Interviewer: What is the target?

Designer: Thymidylate kinase from Bacillaceae, an enzyme that phosphorylates dTMP to supply DNA synthesis. The site spans helices and loops, mixing acidic and hydrophobic side chains.

Interviewer: Here is the target sequence: MIIIALEGLDKSGKKSQADKLHEALYERGYNVEQSEFHRYDTPTGGLIRQFLDGEYNPGQLAIECIMAADKYAQLNWFEELAEKLDVLILDRYLVSQLVYSTANGVDIDFTANLLDRMPEPNFQIFLDIEPEESMKRKGKHGENDKYESDKELLTRARDLYLRYMKLEEEDGNAMILDGTLAVEELHQQILERTLSLLTESKGE

And here is the starting binder, a nanobody: EVQLVESGGGVVQPGGSLRLSCVASRITVENRSMAWYRQTPGNQRDWLATIKNGDFTNYADSVKGRFTVSRDNAKNTVYLQMNSLRPEDTALYYCRDRLTGYWGQGTLVTVSS

Backbone model:
Amino acid sequence: MIIIALEGLDKSGKKSQADKLHEALYERGYNVEQSEFHRYDTPTGGLIRQFLDGEYNPGQLAIECIMAADKYAQLNWFEELAEKLDVLILDRYLVSQLVYSTANGVDIDFTANLLDRMPEPNFQIFLDIEPEESMKRKGKHGENDKYESDKELLTRARDLYLRYMKLEEEDGNAMILDGTLAVEELHQQILERTLSLLTESKGE
Amino acid sequence: EVQLVESGGGVVQPGGSLRLSCVASRITVENRSMAWYRQTPGNQRDWLATIKNGDFTNYADSVKGRFTVSRDNAKNTVYLQMNSLRPEDTALYYCRDRLTGYWGQGTLVTVSS
Repeated sequence: MIIIALEGLDKSGKKSQADKLHEALYERGYNVEQSEFHRYDTPTGGLIRQFLDGEYNPGQLAIECIMAADKYAQLNWFEELAEKLDVLILDRYLVSQLVYSTANGVDIDFTANLLDRMPEPNFQIFLDIEPEESMKRKGKHGENDKYESDKELLTRARDLYLRYMKLEEEDGNAMILDGTLAVEELHQQILERTLSLLTESKGE
Repeated sequence: EVQLVESGGGVVQPGGSLRLSCVASRITVENRSMAWYRQTPGNQRDWLATIKNGDFTNYADSVKGRFTVSRDNAKNTVYLQMNSLRPEDTALYYCRDRLTGYWGQGTLVTVSS
């Protein structure tokens, strides 16, 4: 099973690109599933939703631990999927937590040590947009969560994403794309890279 | 802060072998995704090998079958065993913690007759 993580600020087009990639792989006969972090329909995911909505305020270190636990709660499910799937597409994964925790002043080593038992993605796609673009697309007042409404946080998060993803791109483990490009243009680049990875995986 | 210290570089003849070491501090290398890279002057760093959780390994095609990545958890150290060395393997070799993105300072390998 190949894990592909889609990363970026909110409103960068991750959901649209996940859906298009899923459909294109399904049409080609691959066993594919998509999911997201966090798992808001679970007890840990519920706490994270309350935090993002401003209803639960346990402190940043506590929420980072809960976010890590929410990921670890999915390990058995990942093992089940690995027996069935060619591709798992994730809307946000490990790098999202590293980026936002660091942007909130948490030592990157703390968050990294929390996450170091999770399976790593085989490839990551960063859809880059400006913080202003992320903030515009949420729609009406009060619909943005705690992170989406903080421009300084989003600016730090974008800078951290770019620094991390540039290094991963040099390794062939990530692709940085301009999230303002046309949906179909982004899709074609993502699909081409994904099909290349699937060919390489078979050649192991 | 994470510190990675590479060692074991040196001068070796074509066909020779070297073992590089990467000693980590403030992280545990056990079950961590750690990688080796190399860089020649004027070029980008090239990925060579990764050791992942569960000791799964991946290699670049240019080194597959010649290089082996491993770790010693008791010493908190990652190794790169390099066999059948060629002049084109001459480079500065780096260890990286892939999750945090931290790099070591590098160790120089020179393969010359």

How should we read the results?

Designer: Every structure and outcome here is computed, not measured. Numbering runs sequentially along each chain, without an antibody scheme. Each candidate is compared with the parent, the best design so far.

Interviewer: What does N58K in CDR2 do?

Designer: Predicted binding is greatly improved, and this becomes the parent. Neither asparagine nor lysine holds a steady contact here, so the cause is unclear, though positive charge may suit the acidic surface.

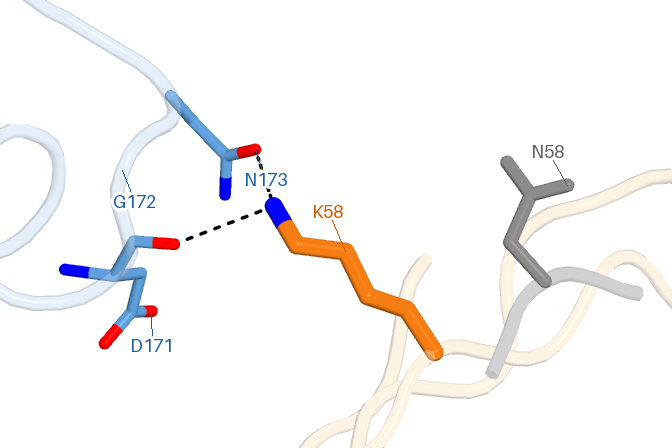
N58K, with the old side chain gray, the new one orange, and target Asp171, Gly172 and Asn173 blue. The close-ups each come from a single predicted structure, whose polar contacts are dashed; the text follows the consensus of the predictions, so the two can differ.

Interviewer: And F56R with K58R, both in CDR2?

Designer: That candidate is far inferior by the score. Arg58 hydrogen-bonds to the target's Asn173 and Asp171 backbone, while Arg56 only grazes the surface. The pose shifts, and binder Arg32 loses target Ala112 and Asn113. Neither swap can be blamed alone.

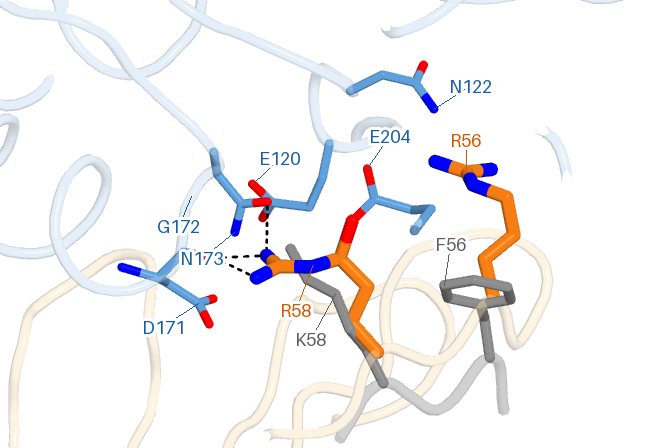
F56R and K58R with target Glu120, Asn122, Asp171 and Asn173.

Interviewer: What about N53K, in the same loop?

Designer: The modelled interface improves, and the swap is kept. Asparagine merely brushes target Asp116, whereas lysine hydrogen-bonds to the backbone of target Asp116 and Met118 and rests against Glu120. Its length probably brings its amine within reach of those carbonyls.

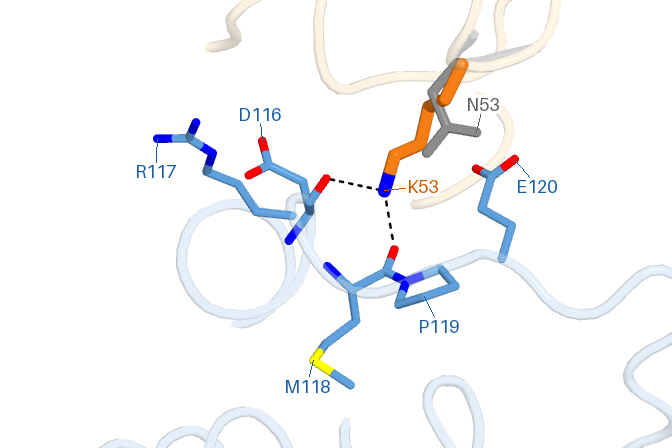
N53K with the target stretch from Asp116 to Glu120.

Interviewer: How does R32Y in CDR1 fare?

Designer: It is predicted to be very damaging. Tyrosine still lies against target Ala112 and Asp116 and hydrogen-bonds to Asn113, but arginine's salt bridge to Asp116 is gone. That suggests the charge matters.

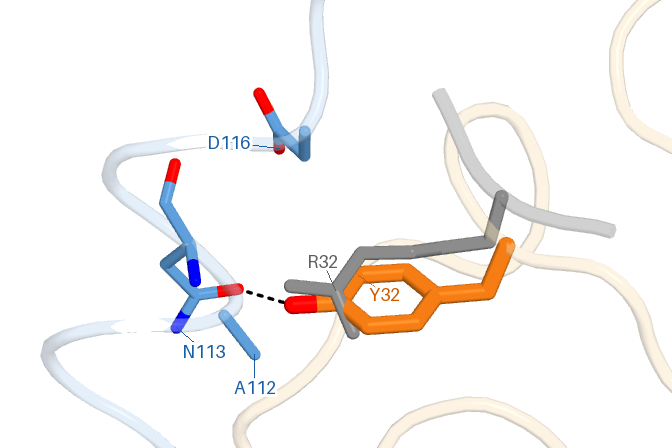
R32Y with target Ala112, Asn113 and Asp116.

Interviewer: And K53Y?

Designer: Predicted binding is sharply reduced. No reliable pose emerges, so the loss of lysine's hydrogen bonds to the target backbone is only a plausible cause.

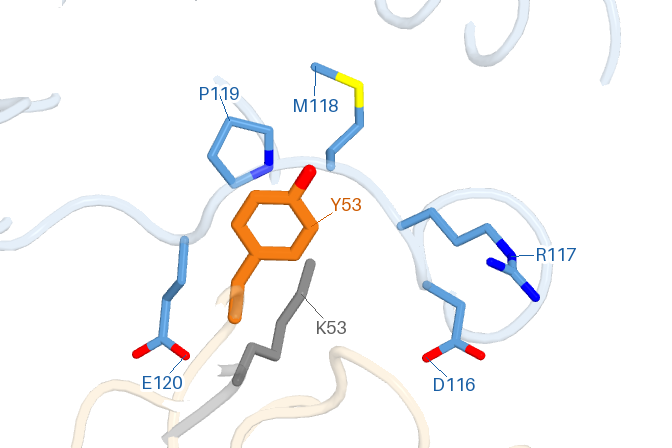
K53Y with target Asp116 through Glu120.

Interviewer: What if K53Y comes with T100Q in CDR3?

Designer: The pair is far inferior by the score. In a shifted pose, Tyr53 trades lysine's contacts for target Met1, Ile3, Pro119 and Asn122. Binder position 100 moves from target Ile108 to Ala112. The new contacts apparently fail to replace the old.

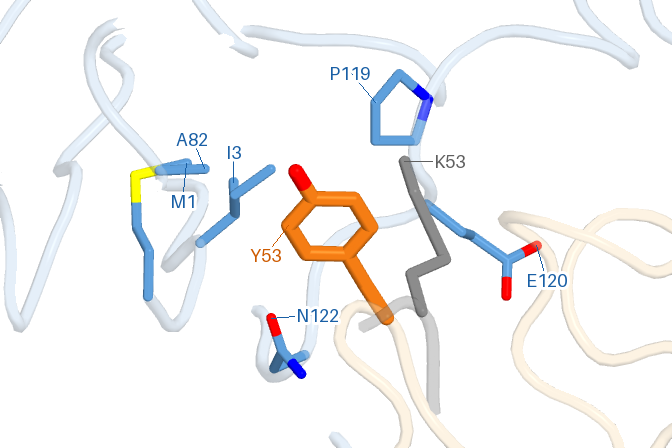
K53Y, with the old binder laid onto the new pose, near target Met1, Ile3, Pro119 and Asn122.

Interviewer: What does G101N do in CDR3?

Designer: Predicted binding is essentially unchanged, so the parent stays. Asparagine settles against target Tyr164 and Leu167, where glycine has no lasting contact. Added contact need not bring a gain.

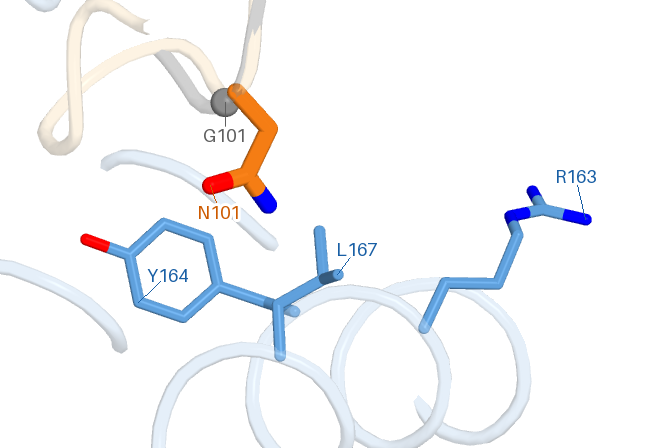
G101N with target Arg163, Tyr164 and Leu167.

Interviewer: And R98Y, also in CDR3?

Designer: It is predicted to be tolerated, but is not kept. The salt bridge to target Glu168 and a backbone hydrogen bond to Tyr164 give way to packing against Glu168 and Asp171 and a hydrogen bond to Asp171. Binder Lys58 also reaches target Asn173, so gains may offset losses.

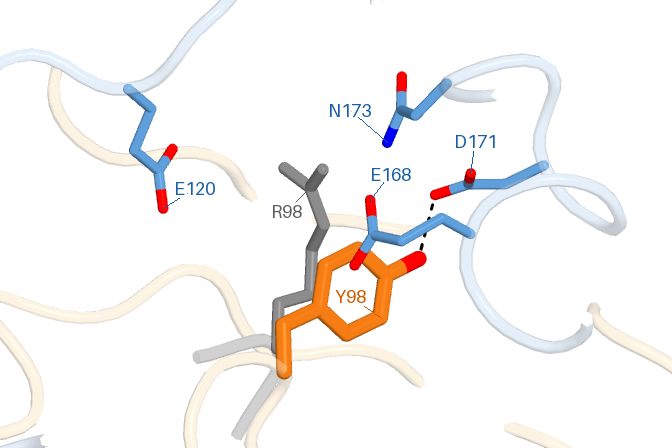
R98Y with target Glu120, Glu168, Asp171 and Asn173.

Interviewer: What about L99I next door?

Designer: The modelled interface deteriorates. Leucine nestles against target Leu98, Ala112 and Asp116. Isoleucine loses Asp116, and binder Arg32 stops packing there too. Branching closer to the backbone may fit less well.

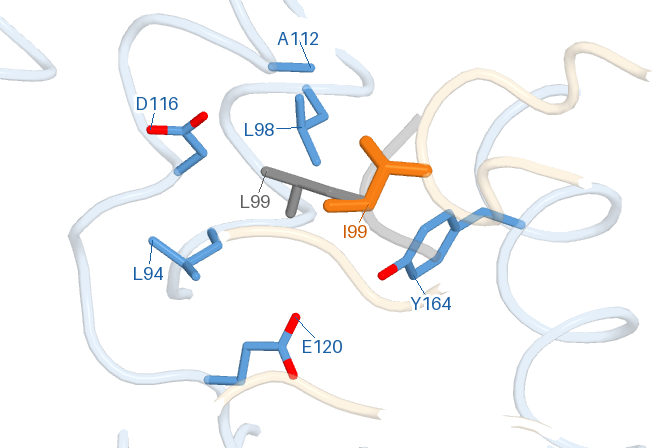
L99I with target Leu98, Ala112 and Asp116.

Interviewer: How does R96K in CDR3 compare?

Designer: It is inferior by the score. Arginine lies against target Leu167 and forms a salt bridge with Glu168, while lysine only skims Leu167 and Asp171. The charge is the same, so arginine's reach and broad tip probably matter.

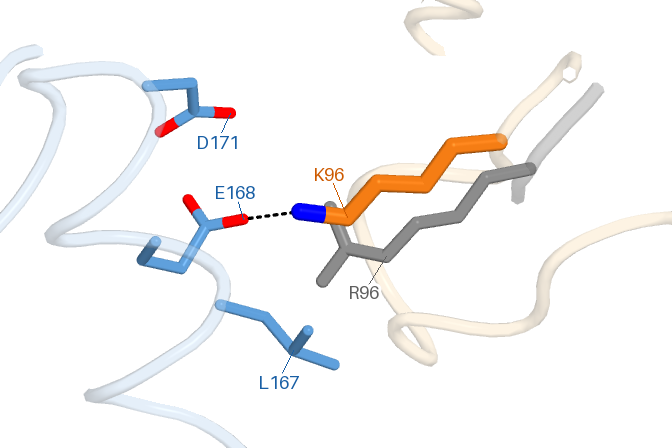
R96K with target Leu167, Glu168 and Asp171.

Interviewer: And L99N?

Designer: Predicted binding is greatly reduced. Asparagine makes only glancing contact with target Leu98 and Ala112, and binder Trp103 loses target Leu167. A polar amide seems poorly suited to this hydrophobic patch.

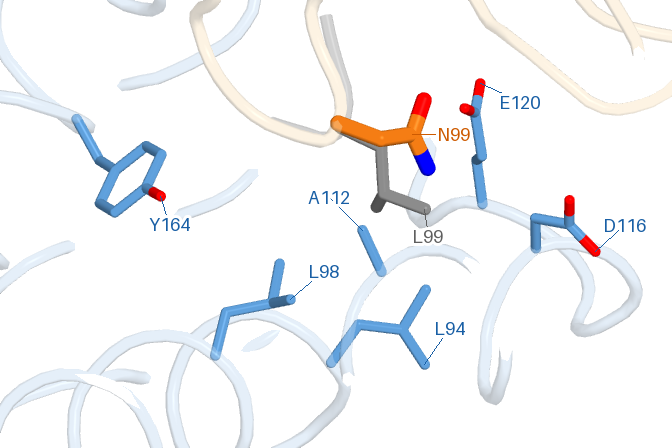
L99N with target Leu98, Ala112, Glu120 and Tyr164.

Interviewer: What happens with R26S in CDR1?

Designer: The score is about level, and the parent stays. Both residues hydrogen-bond to target Asn113 through their own backbone, which likely makes the side chain dispensable.

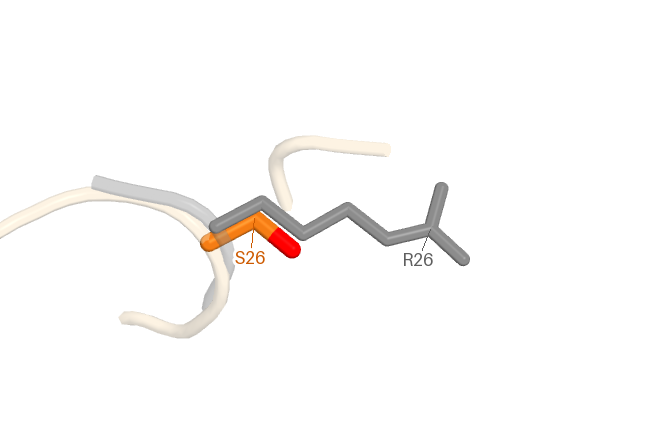
R26S, with no target residue close enough to be drawn.

Interviewer: And K53H?

Designer: The modelled interface deteriorates badly. Histidine leans on target Arg117 and lacks lysine's bonds to the Asp116 and Met118 backbone. Like tyrosine, it may be a poor substitute for a flexible, charged chain.

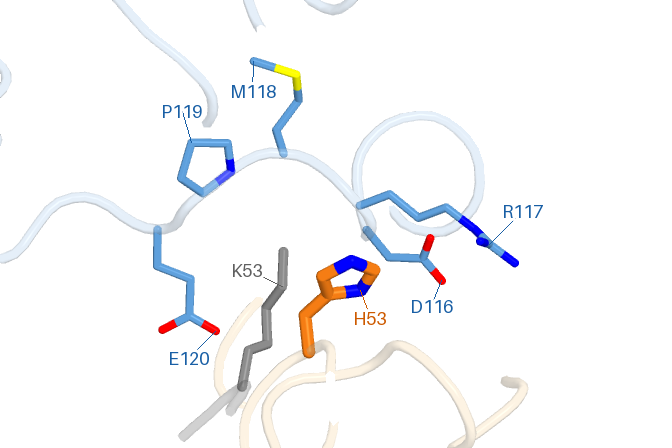
K53H with target Asp116, Arg117, Met118 and Glu120.

Interviewer: What does L99P do?

Designer: It is predicted to be tolerated, though the parent keeps leucine. Proline only lightly touches target Leu98, Ile108, Ala112 and Tyr164, so the contacts don't explain why it fares better than isoleucine. Perhaps a stiffer loop compensates for looser packing.

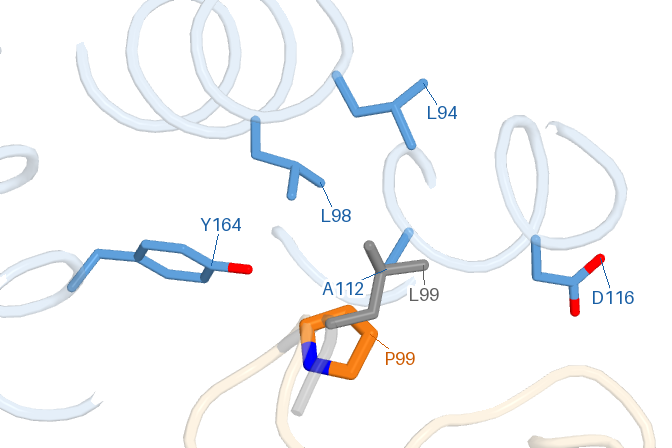
L99P with target Leu98, Ala112 and Tyr164.

Interviewer: How about S33G in CDR1 with F56S in CDR2?

Designer: The pair is predicted to be advantageous and gives the new parent. Glycine gives up serine's hydrogen bond to target Glu120, which now bonds to the binder's Lys53 backbone and forms a salt bridge with binder Arg98. Position 56 has no stable contact before or after. Glycine may make room, but neither swap is assessed alone.

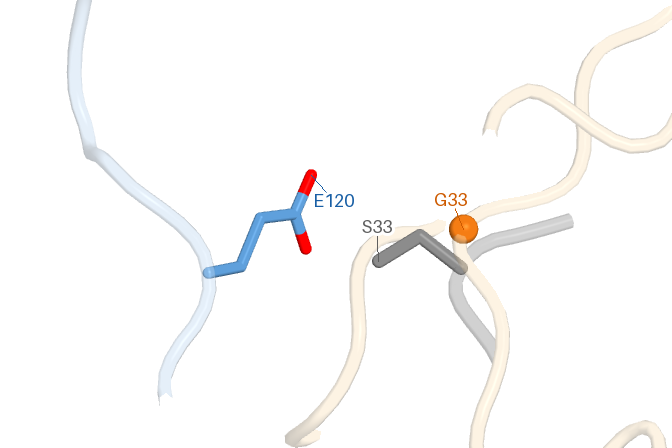
S33G with target Glu120.

Interviewer: And G101T?

Designer: Predicted binding is about unchanged, so glycine stays. Threonine adds only faint contact with target Ile108 and Tyr164.

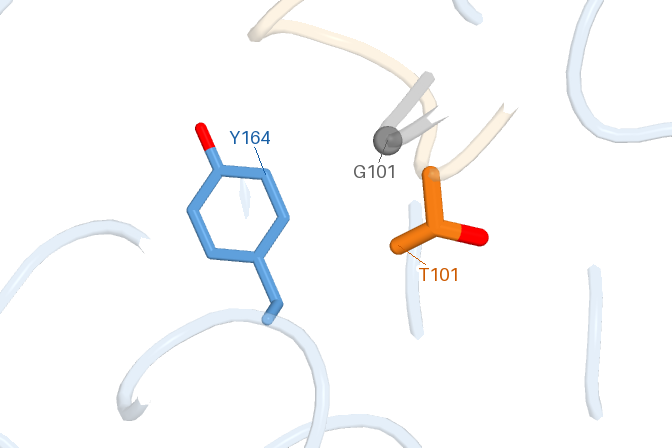
G101T with target Tyr164.

Interviewer: What about R32L with R98S?

Designer: That candidate is far inferior by the score. The pose shifts, and the arginines' salt bridges to target Asp116, Glu120, Glu168 and Asp171 disappear. Leu32 scarcely reaches target Ile108, while Ser98 sits against target Tyr164 and Leu167. Lost charge pairing is a likely cause, though each swap's share is unknown.

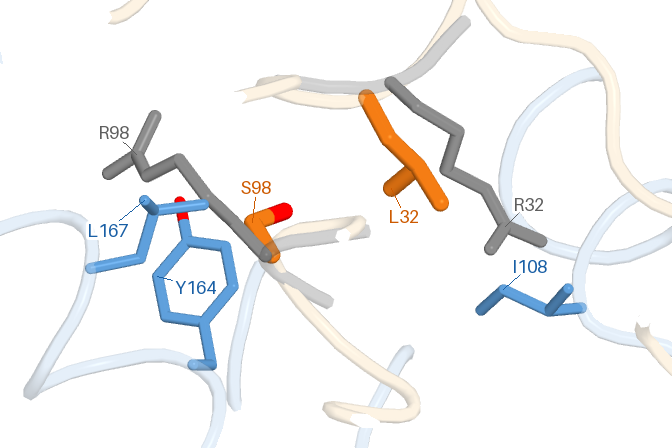
R32L and R98S, with the old binder laid onto the new pose, near target Ile108, Tyr164 and Leu167.

Interviewer: Which design stands best overall?

Designer: The one carrying S33G, N53K, F56S and N58K. It is far superior to the start by the score, with a confidently predicted interface. Its sequence is: EVQLVESGGGVVQPGGSLRLSCVASRITVENRGMAWYRQTPGNQRDWLATIKKGDSTKYADSVKGRFTVSRDNAKNTVYLQMNSLRPEDTALYYCRDRLTGYWGQGTLVTVSS

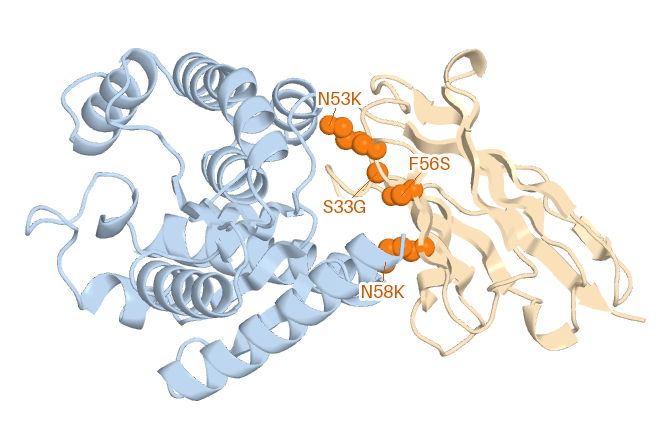
The final complex, with the target pale blue, the binder pale orange, and side chains that differ from the start as orange spheres.

Interviewer: So what does this target want from a binder?

Designer: The predictions favor well-placed positive side chains. Binder Arg32 pairs with target Asp116, binder Arg96 pairs with target Glu168, and binder Lys53 reaches the target backbone at Asp116 and Met118. Lysine is also favored at binder position 58, where it ends up bonding to target Asp171 and Asn173. Binder Arg98 sits among acidic residues, though tyrosine is tolerated there in an earlier parent.

For packing, they favor binder Leu99 against target Leu98 and Ala112, with proline tolerated. Binder Thr100 and Tyr102 cover target Ile108, and binder Trp103 covers target Leu167. The swaps at binder positions 26 and 101 matter little, while Gly33 and Ser56 are favored as a pair.

In the binder, the predictions argue against tyrosine or histidine at 53, tyrosine at 32, and isoleucine or asparagine at 99. They also disfavor lysine at 96, which suggests that a matching charge needs the shape and reach to meet its partner.